Researcher: A phenylalanine lies on a strand in the middle of this site, with lysines and arginines nearby. The target is single-stranded DNA-binding protein from Staphylococcaceae, and the binder is a helical miniprotein of 80 residues.

Target: MLNKIVIVGRLTKDAQIFEKEDRKIATFCVATHRNYKDENGEIVCDYLFCKAFGKLASNIEKYTNQGTLVGITGQMRSRKYDKDGQTHFVTELYVSLIYI

Starting binder: SEEALNELLEWADDILFWAKYFGDEELTRKIKEFMKELERLKKSGEELSDEKIEELYNTFMNLFDEIEPMLIAYKEAKNQ

This is the structural model for those sequences.
């Protein structure tokens, strides 16, 4: 089965970095626009929540900020979690490569 | 396939560090067992099917799901 995604988009905010003793994990959101406009003439964006680990996380912290244009490849993964007694599902992009 | 194993080992080592830091002995053991399997596969030189590779990534993602709430709580506490 194939699970690969390739996108180009911009960080919506600076990445959230979880850091201790040179160990870094990055979470961030990328906005990628569609090739068409909505009924009001405005560009439609898709927002993708991304996770990155290891050297990728370090590079994201070092070389990106809000608005940075990035190309990324990775895998989409769905997970569930319980909050307030309800089951929720999220789908996130686990980054394999980033081009800044 | 060796690239995937190396990538997953790097990722797992980072969350192993955090599991140890939070004192979660069960999660630490799970991550160590996962890393031992990755090293075994890497040393064997075995060619892995796409299905096996996907299974390994899913295993990592399940382990990360277990630790992410603690990471969030840690960062929130540190901002206080």
């Amino acid at each position: 089965m194939l699970n690969k995604i390739v996108i180009v988009g911009r960080l919506t905010k600076d990445a959230q970095i979880f850091e201790k003793e040179d160990r870094k994990i990055a979470t961030f959101c990328v906005a990628t626009h569609r090739n068409y406009k909505d009924e009001n003439g405005e560009i439609v964006c898709d927002y993708l929540f991304c996770k990155a680990f290891g050297k990728l996380a370090s590079n994201i912290e070092k070389y990106t900020n809000q608005g940075t244009l990035v190309g990324i490849t990775g895998q989409m993964r769905s997970r569930k979690y319980d909050k307030d007694g309800q089951t929720h599902f999220v789908t996130e992009l686990y980054v394999s490569l980033i081009y800044i | 396939s060796e690239e995937a194993l190396n990538e997953l080992l790097e990722w797992a080592d980072d969350i192993l560090f955090w599991a140890k830091y939070f004192g979660d002995e069960e999660l630490t053991r799970k991550i160590k067992e996962f890393m031992k399997e990755l090293e075994r596969l890497k040393k064997s030189g075995e060619e892995l099917s796409d299905e096996k590779i996907e299974e390994l990534y899913n295993t990592f993602m399940n382990l990360f799901d277990e630790i992410e709430p603690m990471l969030i709580a840690y960062k929130e506490a540190k901002n206080q």

Modeller: That is the target's F53, which meets the binder's W11 on helix 1, and F60 and F64 on helix 3. All the structures and binding effects we discuss are computed, and none is measured.

Researcher: Taking the starting binder as the working design, should its F17S variant be considered a downgrade?

Modeller: Yes, a predicted downgrade. On helix 1, F17 rests against the target's K20, E21 and R23, and with serine no reliable binding pose emerges. Serine is probably too small to cover the hydrocarbon stems of those charged side chains.

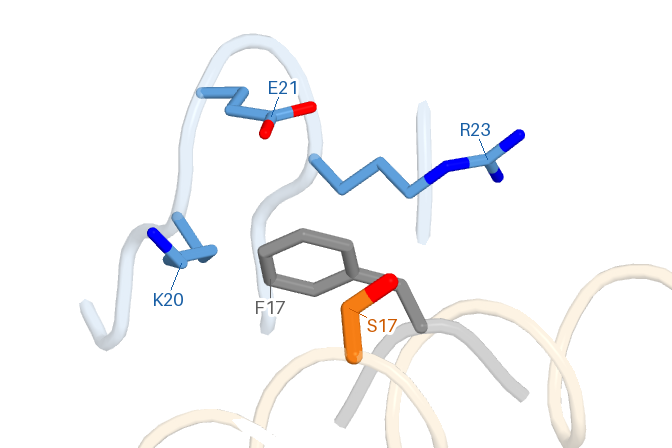
F17S beside target K20, E21 and R23, with the old side chain gray, the new one orange and target residues blue. Each close-up shows one of several predicted models, with close polar atoms joined by dashes; the text goes by what most predictions agree on, which may be fewer bonds.

Researcher: Up, down or flat: how does E7D/W11F/N58K/E68K affect binding?

Modeller: Down, by prediction. Beforehand, W11 contacts target F53 and E68 forms salt bridges with target K51 and R79, while E7 and N58 only graze the surface. The variant's placement is uncertain. A smaller ring or a reversed charge could hurt, but this trial cannot separate them.

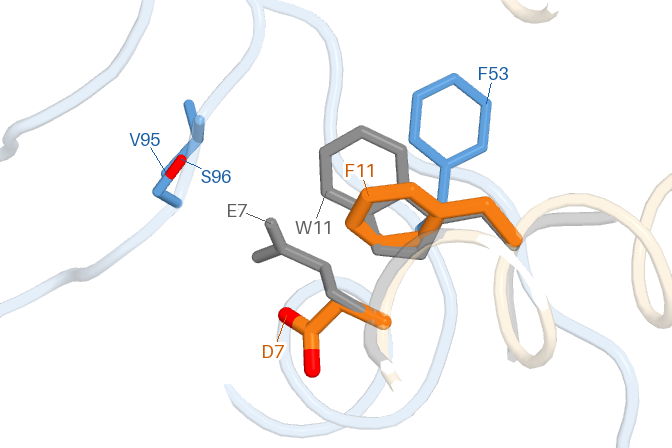
W11F and E7D overlaid on the earlier pose, near target F53, V95 and S96.

Researcher: Is binding gained or reduced with F17L/E54K/N62D/Y74L?

Modeller: Neither; predicted binding is about the same, so the working design stays. L17 keeps contact with target E21 and R23 but loses K20. K54 hydrogen-bonds to the backbone of target M1, D62 turns a hydrogen bond with target R77 into a salt bridge, and L74 gives up a faint contact with target K20.

Elsewhere, binder D65 gains a hydrogen bond to target Y94, binder D14 trades its salt bridge with target R23 for simple packing, and binder Y57 and I72 lose packing contacts. The gains and losses may cancel.

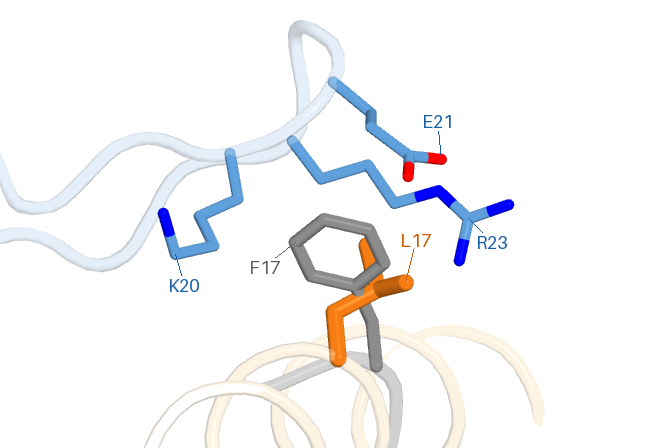
F17L beside target K20, E21 and R23.

Researcher: Should L71F be avoided?

Modeller: Yes, modelled binding drops. L71, on helix 3, sits against target F18, and the variant has no dependable pose. Both side chains are hydrophobic, so I suspect the rigid ring fits this space less well than leucine.

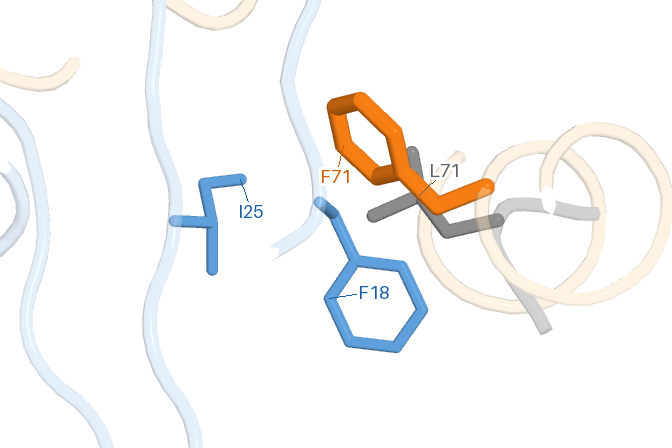
L71F beside target F18 and I25.

Researcher: Would W11M/D13N/N62W/F64W count as a downgrade?

Modeller: Yes, it is computed to be one. In the working design, F64 nestles among target I25, K51, F53 and Y94, while W11, D13 and N62 engage target F53, R23 and R77 respectively. The new contacts cannot be trusted. Crowding by tryptophan and loss of the aspartate's charge are both plausible causes.

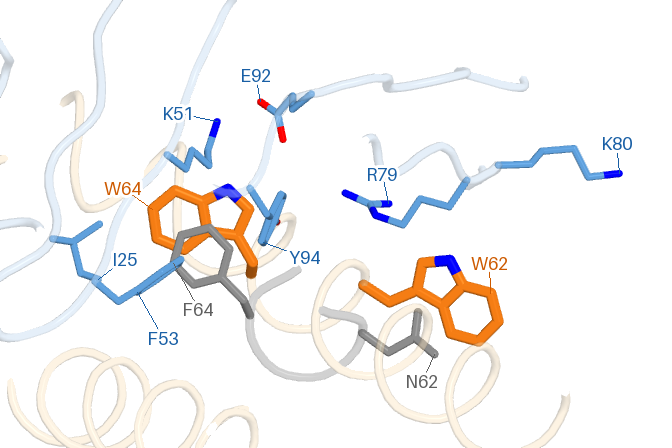
F64W and N62W among target I25, K51, F53, R79, K80, E92 and Y94.

Researcher: Does I15K/E54R/Y57F/N62G send binding up, down or leave it flat?

Modeller: Down, in the prediction. Originally Y57 touches target Q75 and N62 hydrogen-bonds to target R77, with I15 and E54 making marginal contact. No clear arrangement replaces this. Added positive charge may suit this basic surface poorly, and glycine may loosen helix 3.

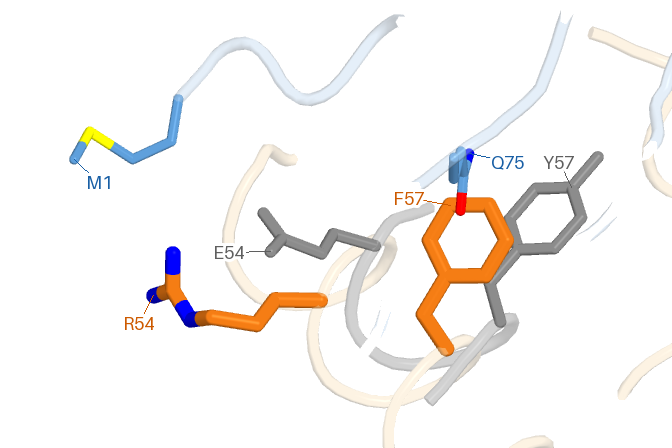
E54R and Y57F laid onto the earlier pose, near target M1 and Q75.

Researcher: With F17H/Y21W/L71Y/K75L, is binding gained or reduced?

Modeller: Reduced, as modelled. The original residues line the target stretch from Q16 to R23, and K75 hydrogen-bonds to the backbone of target I17. Leucine's side chain cannot make that bond, but with the pose unresolved and the edits combined, none can be singled out.

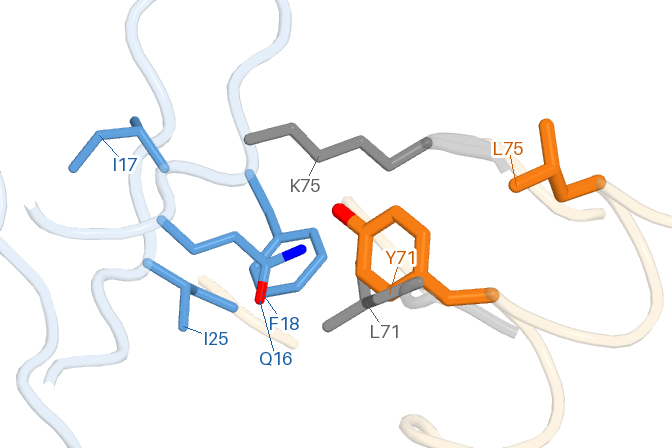
K75L and L71Y overlaid on the earlier pose, near target Q16, I17, F18 and I25.

Researcher: Should E68K on its own be avoided?

Modeller: Yes, binding is expected to fall. E68 on helix 3 pairs with target K51 and R79, despite lying near the target's acidic E92. Lysine leaves no convincing pose, which suggests that complementing the basic residues matters more than relieving that repulsion.

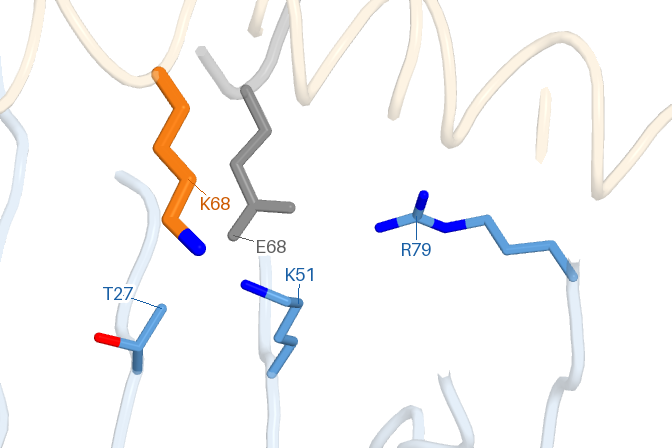
E68K beside target T27, K51 and R79.

Researcher: Is M61V a downgrade from the working design?

Modeller: No, a predicted upgrade, and it is carried forward. Valine lies against target R77 and Y94, as methionine does. Around it on helix 3, binder E54 gains a salt bridge to target R77, while binder N62 and D65 lose their bonds to that arginine. The shorter side chain may let the arginine settle differently.

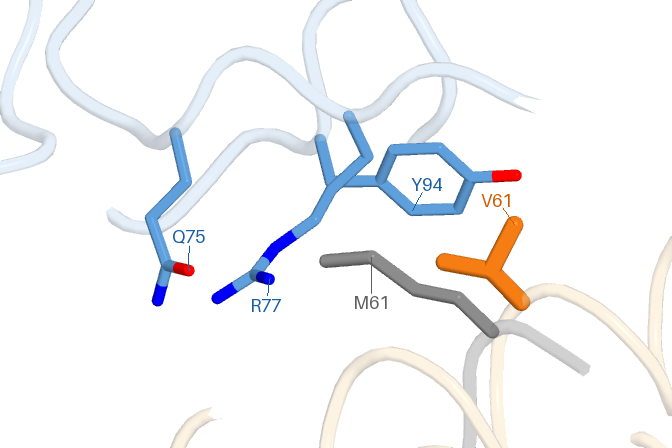
M61V beside target Q75, R77 and Y94.

Researcher: Up, down or flat for E10T/W11M/D13Q/I15V?

Modeller: Down, by a large predicted margin. W11 now contacts target F53 and Y94, D13 pairs with target R23, and E10 and I15 skim the surface. The variant cannot be placed reliably. Removing both a broad ring and acidic groups probably weakens helix 1's hold.

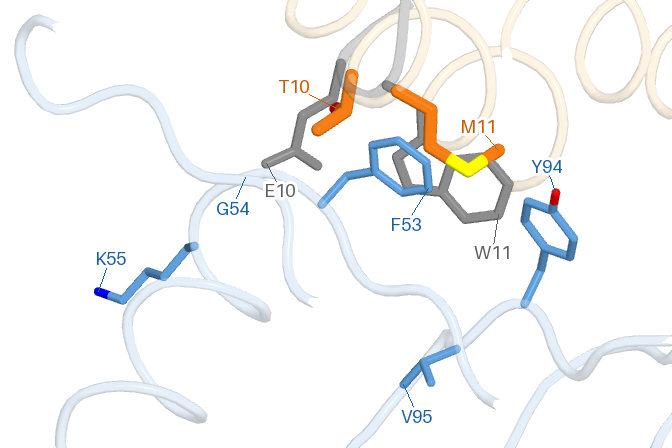
W11M and E10T near target F53, G54, K55, Y94 and V95.

Researcher: Is binding gained or reduced with L71Y?

Modeller: Greatly reduced, by prediction. Leucine's contact with target F18 gives way to an uncertain pose. Together with L71F, this suggests that the position has little room for an aromatic ring.

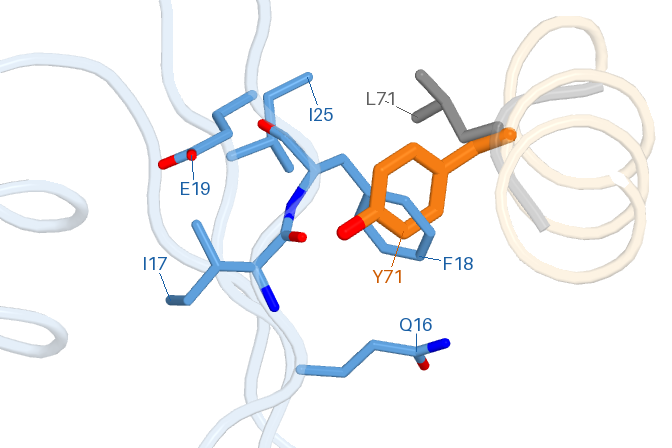
L71Y laid onto the earlier pose, near target Q16, I17, F18, E19 and I25.

Researcher: Should we avoid D14E/E54M/V61A/Y74P?

Modeller: Yes, computed binding drops steeply. Before the edits, D14 bonds to target R23 and the G54 backbone, E54 and V61 engage target R77, and Y74 brushes target E19 and K20. Afterwards the interface is undefined. Proline may disrupt helix 3, and lost charge or packing could contribute.

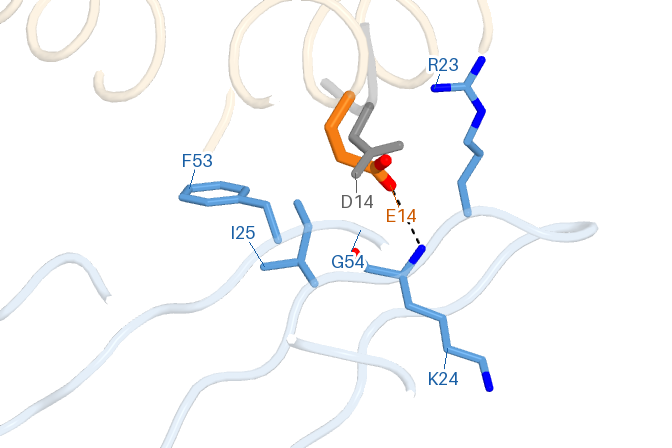
D14E beside target R23, K24, I25, F53 and G54.

Researcher: Should E51Q be considered a downgrade?

Modeller: No, essentially a lateral move in the prediction, and it is not kept. Neither side chain at this helix 3 position touches the target consistently here, which may explain the indifference.

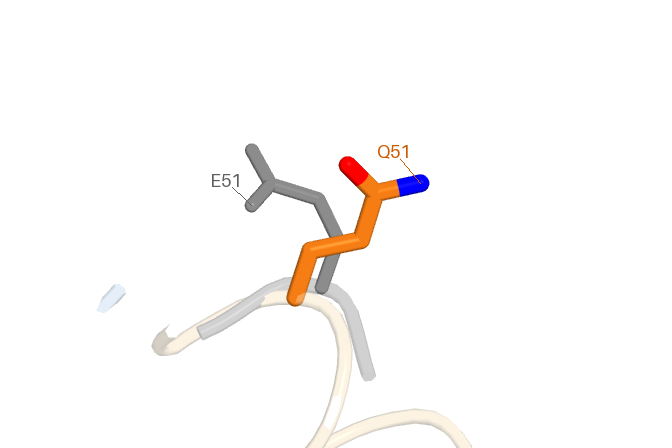
E51Q, with no target residue close enough to be drawn.

Researcher: How does V61L affect binding: up, down or flat?

Modeller: Far down, as modelled. Valine fits against target R77 and Y94, whereas leucine yields no trustworthy pose. Size alone seems an inadequate explanation, since the longer methionine also fits. Leucine branches farther from the backbone than valine and is less flexible than methionine, so shape may be the problem.

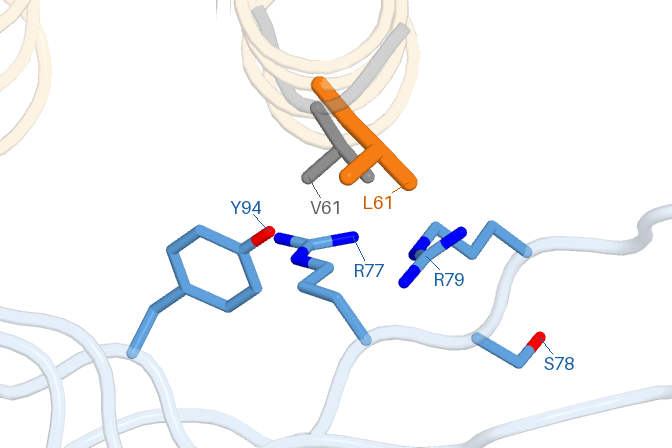
V61L beside target R77, S78, R79 and Y94.

Researcher: Does E7K/E10K/D50N/L71M gain binding or reduce it?

Modeller: It sharply reduces predicted binding. In the working design, E7 hydrogen-bonds to target S96 and D50 to the backbone of target M1. E10 lies by target K55, and L71 meets target F18. The variant's contacts are unclear. The new lysines may be repelled by the basic site, though neither is tested alone.

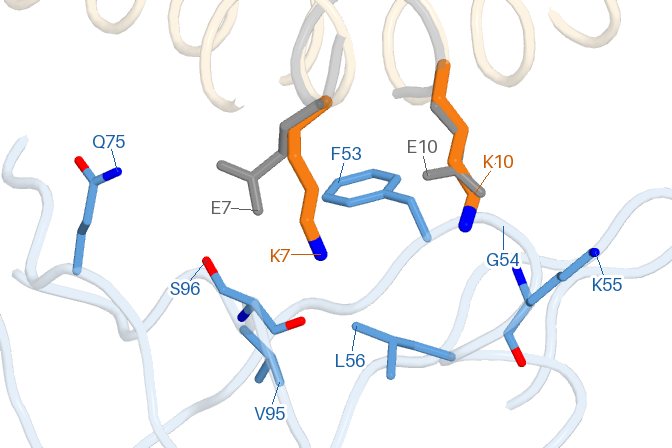
E7K and E10K overlaid on the earlier pose, near target F53, G54, K55, V95 and S96.

Researcher: Should Y57H/V61G/L71F/K78H be avoided?

Modeller: Yes, expected binding falls a long way. Y57 hydrogen-bonds to target Q75 and leans on target R77, V61 and L71 supply hydrophobic packing, and K78 hardly reaches target E19. No dependable complex follows. L71F is already unfavorable alone, and glycine would remove valine's packing too.

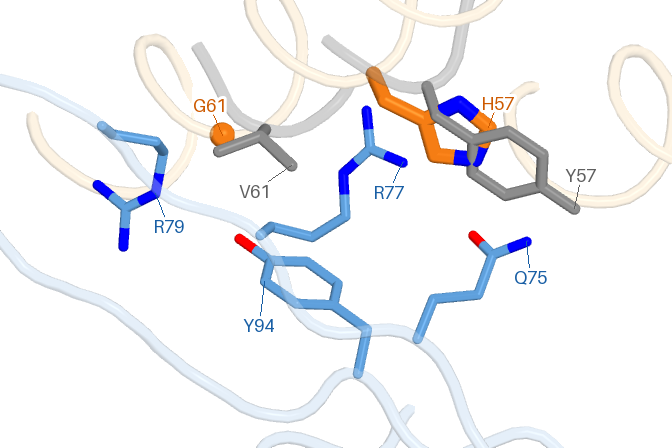
V61G and Y57H near target Q75, R77, R79 and Y94.

Researcher: Is D14E by itself a downgrade?

Modeller: No, a computed upgrade, and it joins the working design. Glutamate keeps the salt bridge to target R23, moves the backbone hydrogen bond from target G54 to K24, and adds packing against target F53 and G54. Its extra methylene probably provides the reach from helix 1. The earlier loss in a trial containing D14E therefore seems to depend on the accompanying edits.

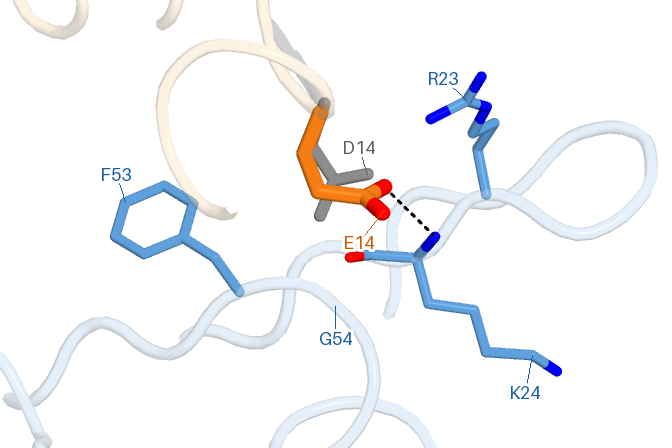
D14E beside target R23, K24, F53 and G54.

Researcher: Up, down or flat with D13F/E14R/Y21I/K75Y?

Modeller: Down heavily, by prediction. D13 and E14 both pair with target R23, Y21 rests on target K20, and K75 bonds to the backbone of target I17. The variant has no settled pose. Removing those acids and facing arginine toward arginine is a likely contributor.

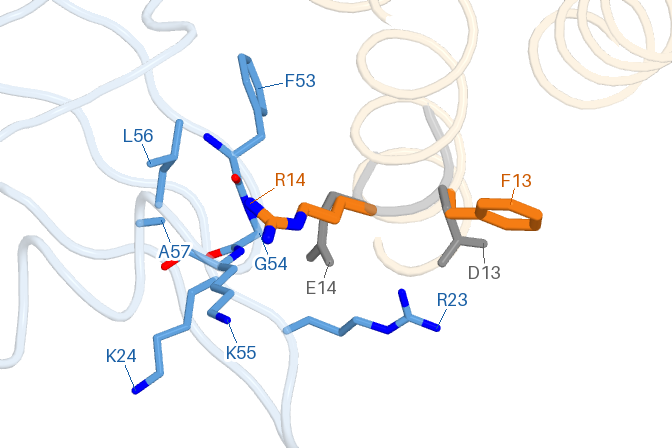
E14R and D13F laid onto the earlier pose, near target R23, K24, F53, G54 and K55.

Researcher: Is binding gained or reduced with E3Y/Y21E/E54N/Y74W?

Modeller: Gained, in the prediction, and all these edits are kept. The binder's new E21 retains tyrosine's packing against target K20 and adds a salt bridge to it. N54 holds target R77 by a hydrogen bond in place of a salt bridge. Y3 just reaches target S96, and W74 remains peripheral.

Meanwhile, binder I15 gains packing against target F53, and binder E7 loses its packing against target S96. The new charge pair is an appealing explanation, but no trial isolates it.

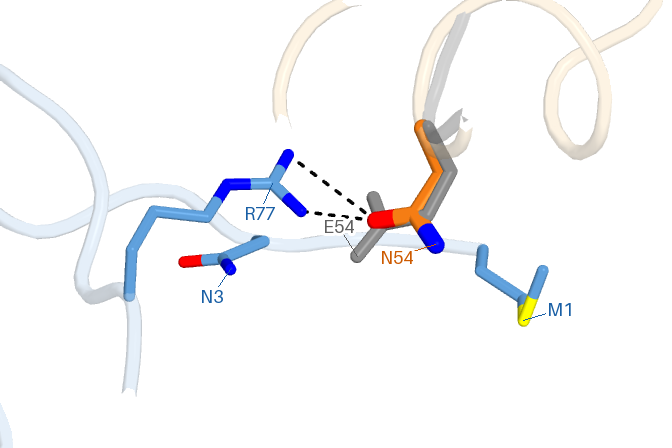
E54N beside target M1, N3 and R77.

Researcher: Which design comes out best overall?

Modeller: The one carrying E3Y/D14E/Y21E/E54N/M61V/Y74W. It is predicted to bind far better than the start, with a confidently modelled interface.

Final binder: SEYALNELLEWADEILFWAKEFGDEELTRKIKEFMKELERLKKSGEELSDEKINELYNTFVNLFDEIEPMLIAWKEAKNQ

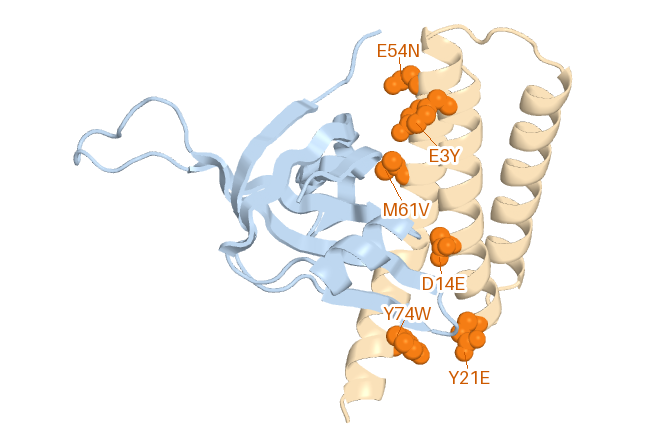
The final complex, with the target pale blue, the binder pale orange and side chains that differ from the start as orange spheres.

Researcher: What does this target want from a binder?

Modeller: The predictions favor a hydrophobic center bordered by acids. Binder W11, F60 and F64 cover target F53 and Y94, although none is tested alone. Binder W18, L71, I72 and K75 gather around target F18. Single edits support valine at binder position 61, glutamate at 14, leucine at 71, and phenylalanine over serine at 17.

Around that center, binder D13 and E14 pair with target R23, binder E21 with target K20, binder D65 with target R79, and binder E68 with target K51. The predictions disfavor aromatic rings at binder position 71, leucine at 61 and lysine at 68. Less certainly, because those edits come in combination, they also disfavor turning the interface acids of helix 1 into basic residues.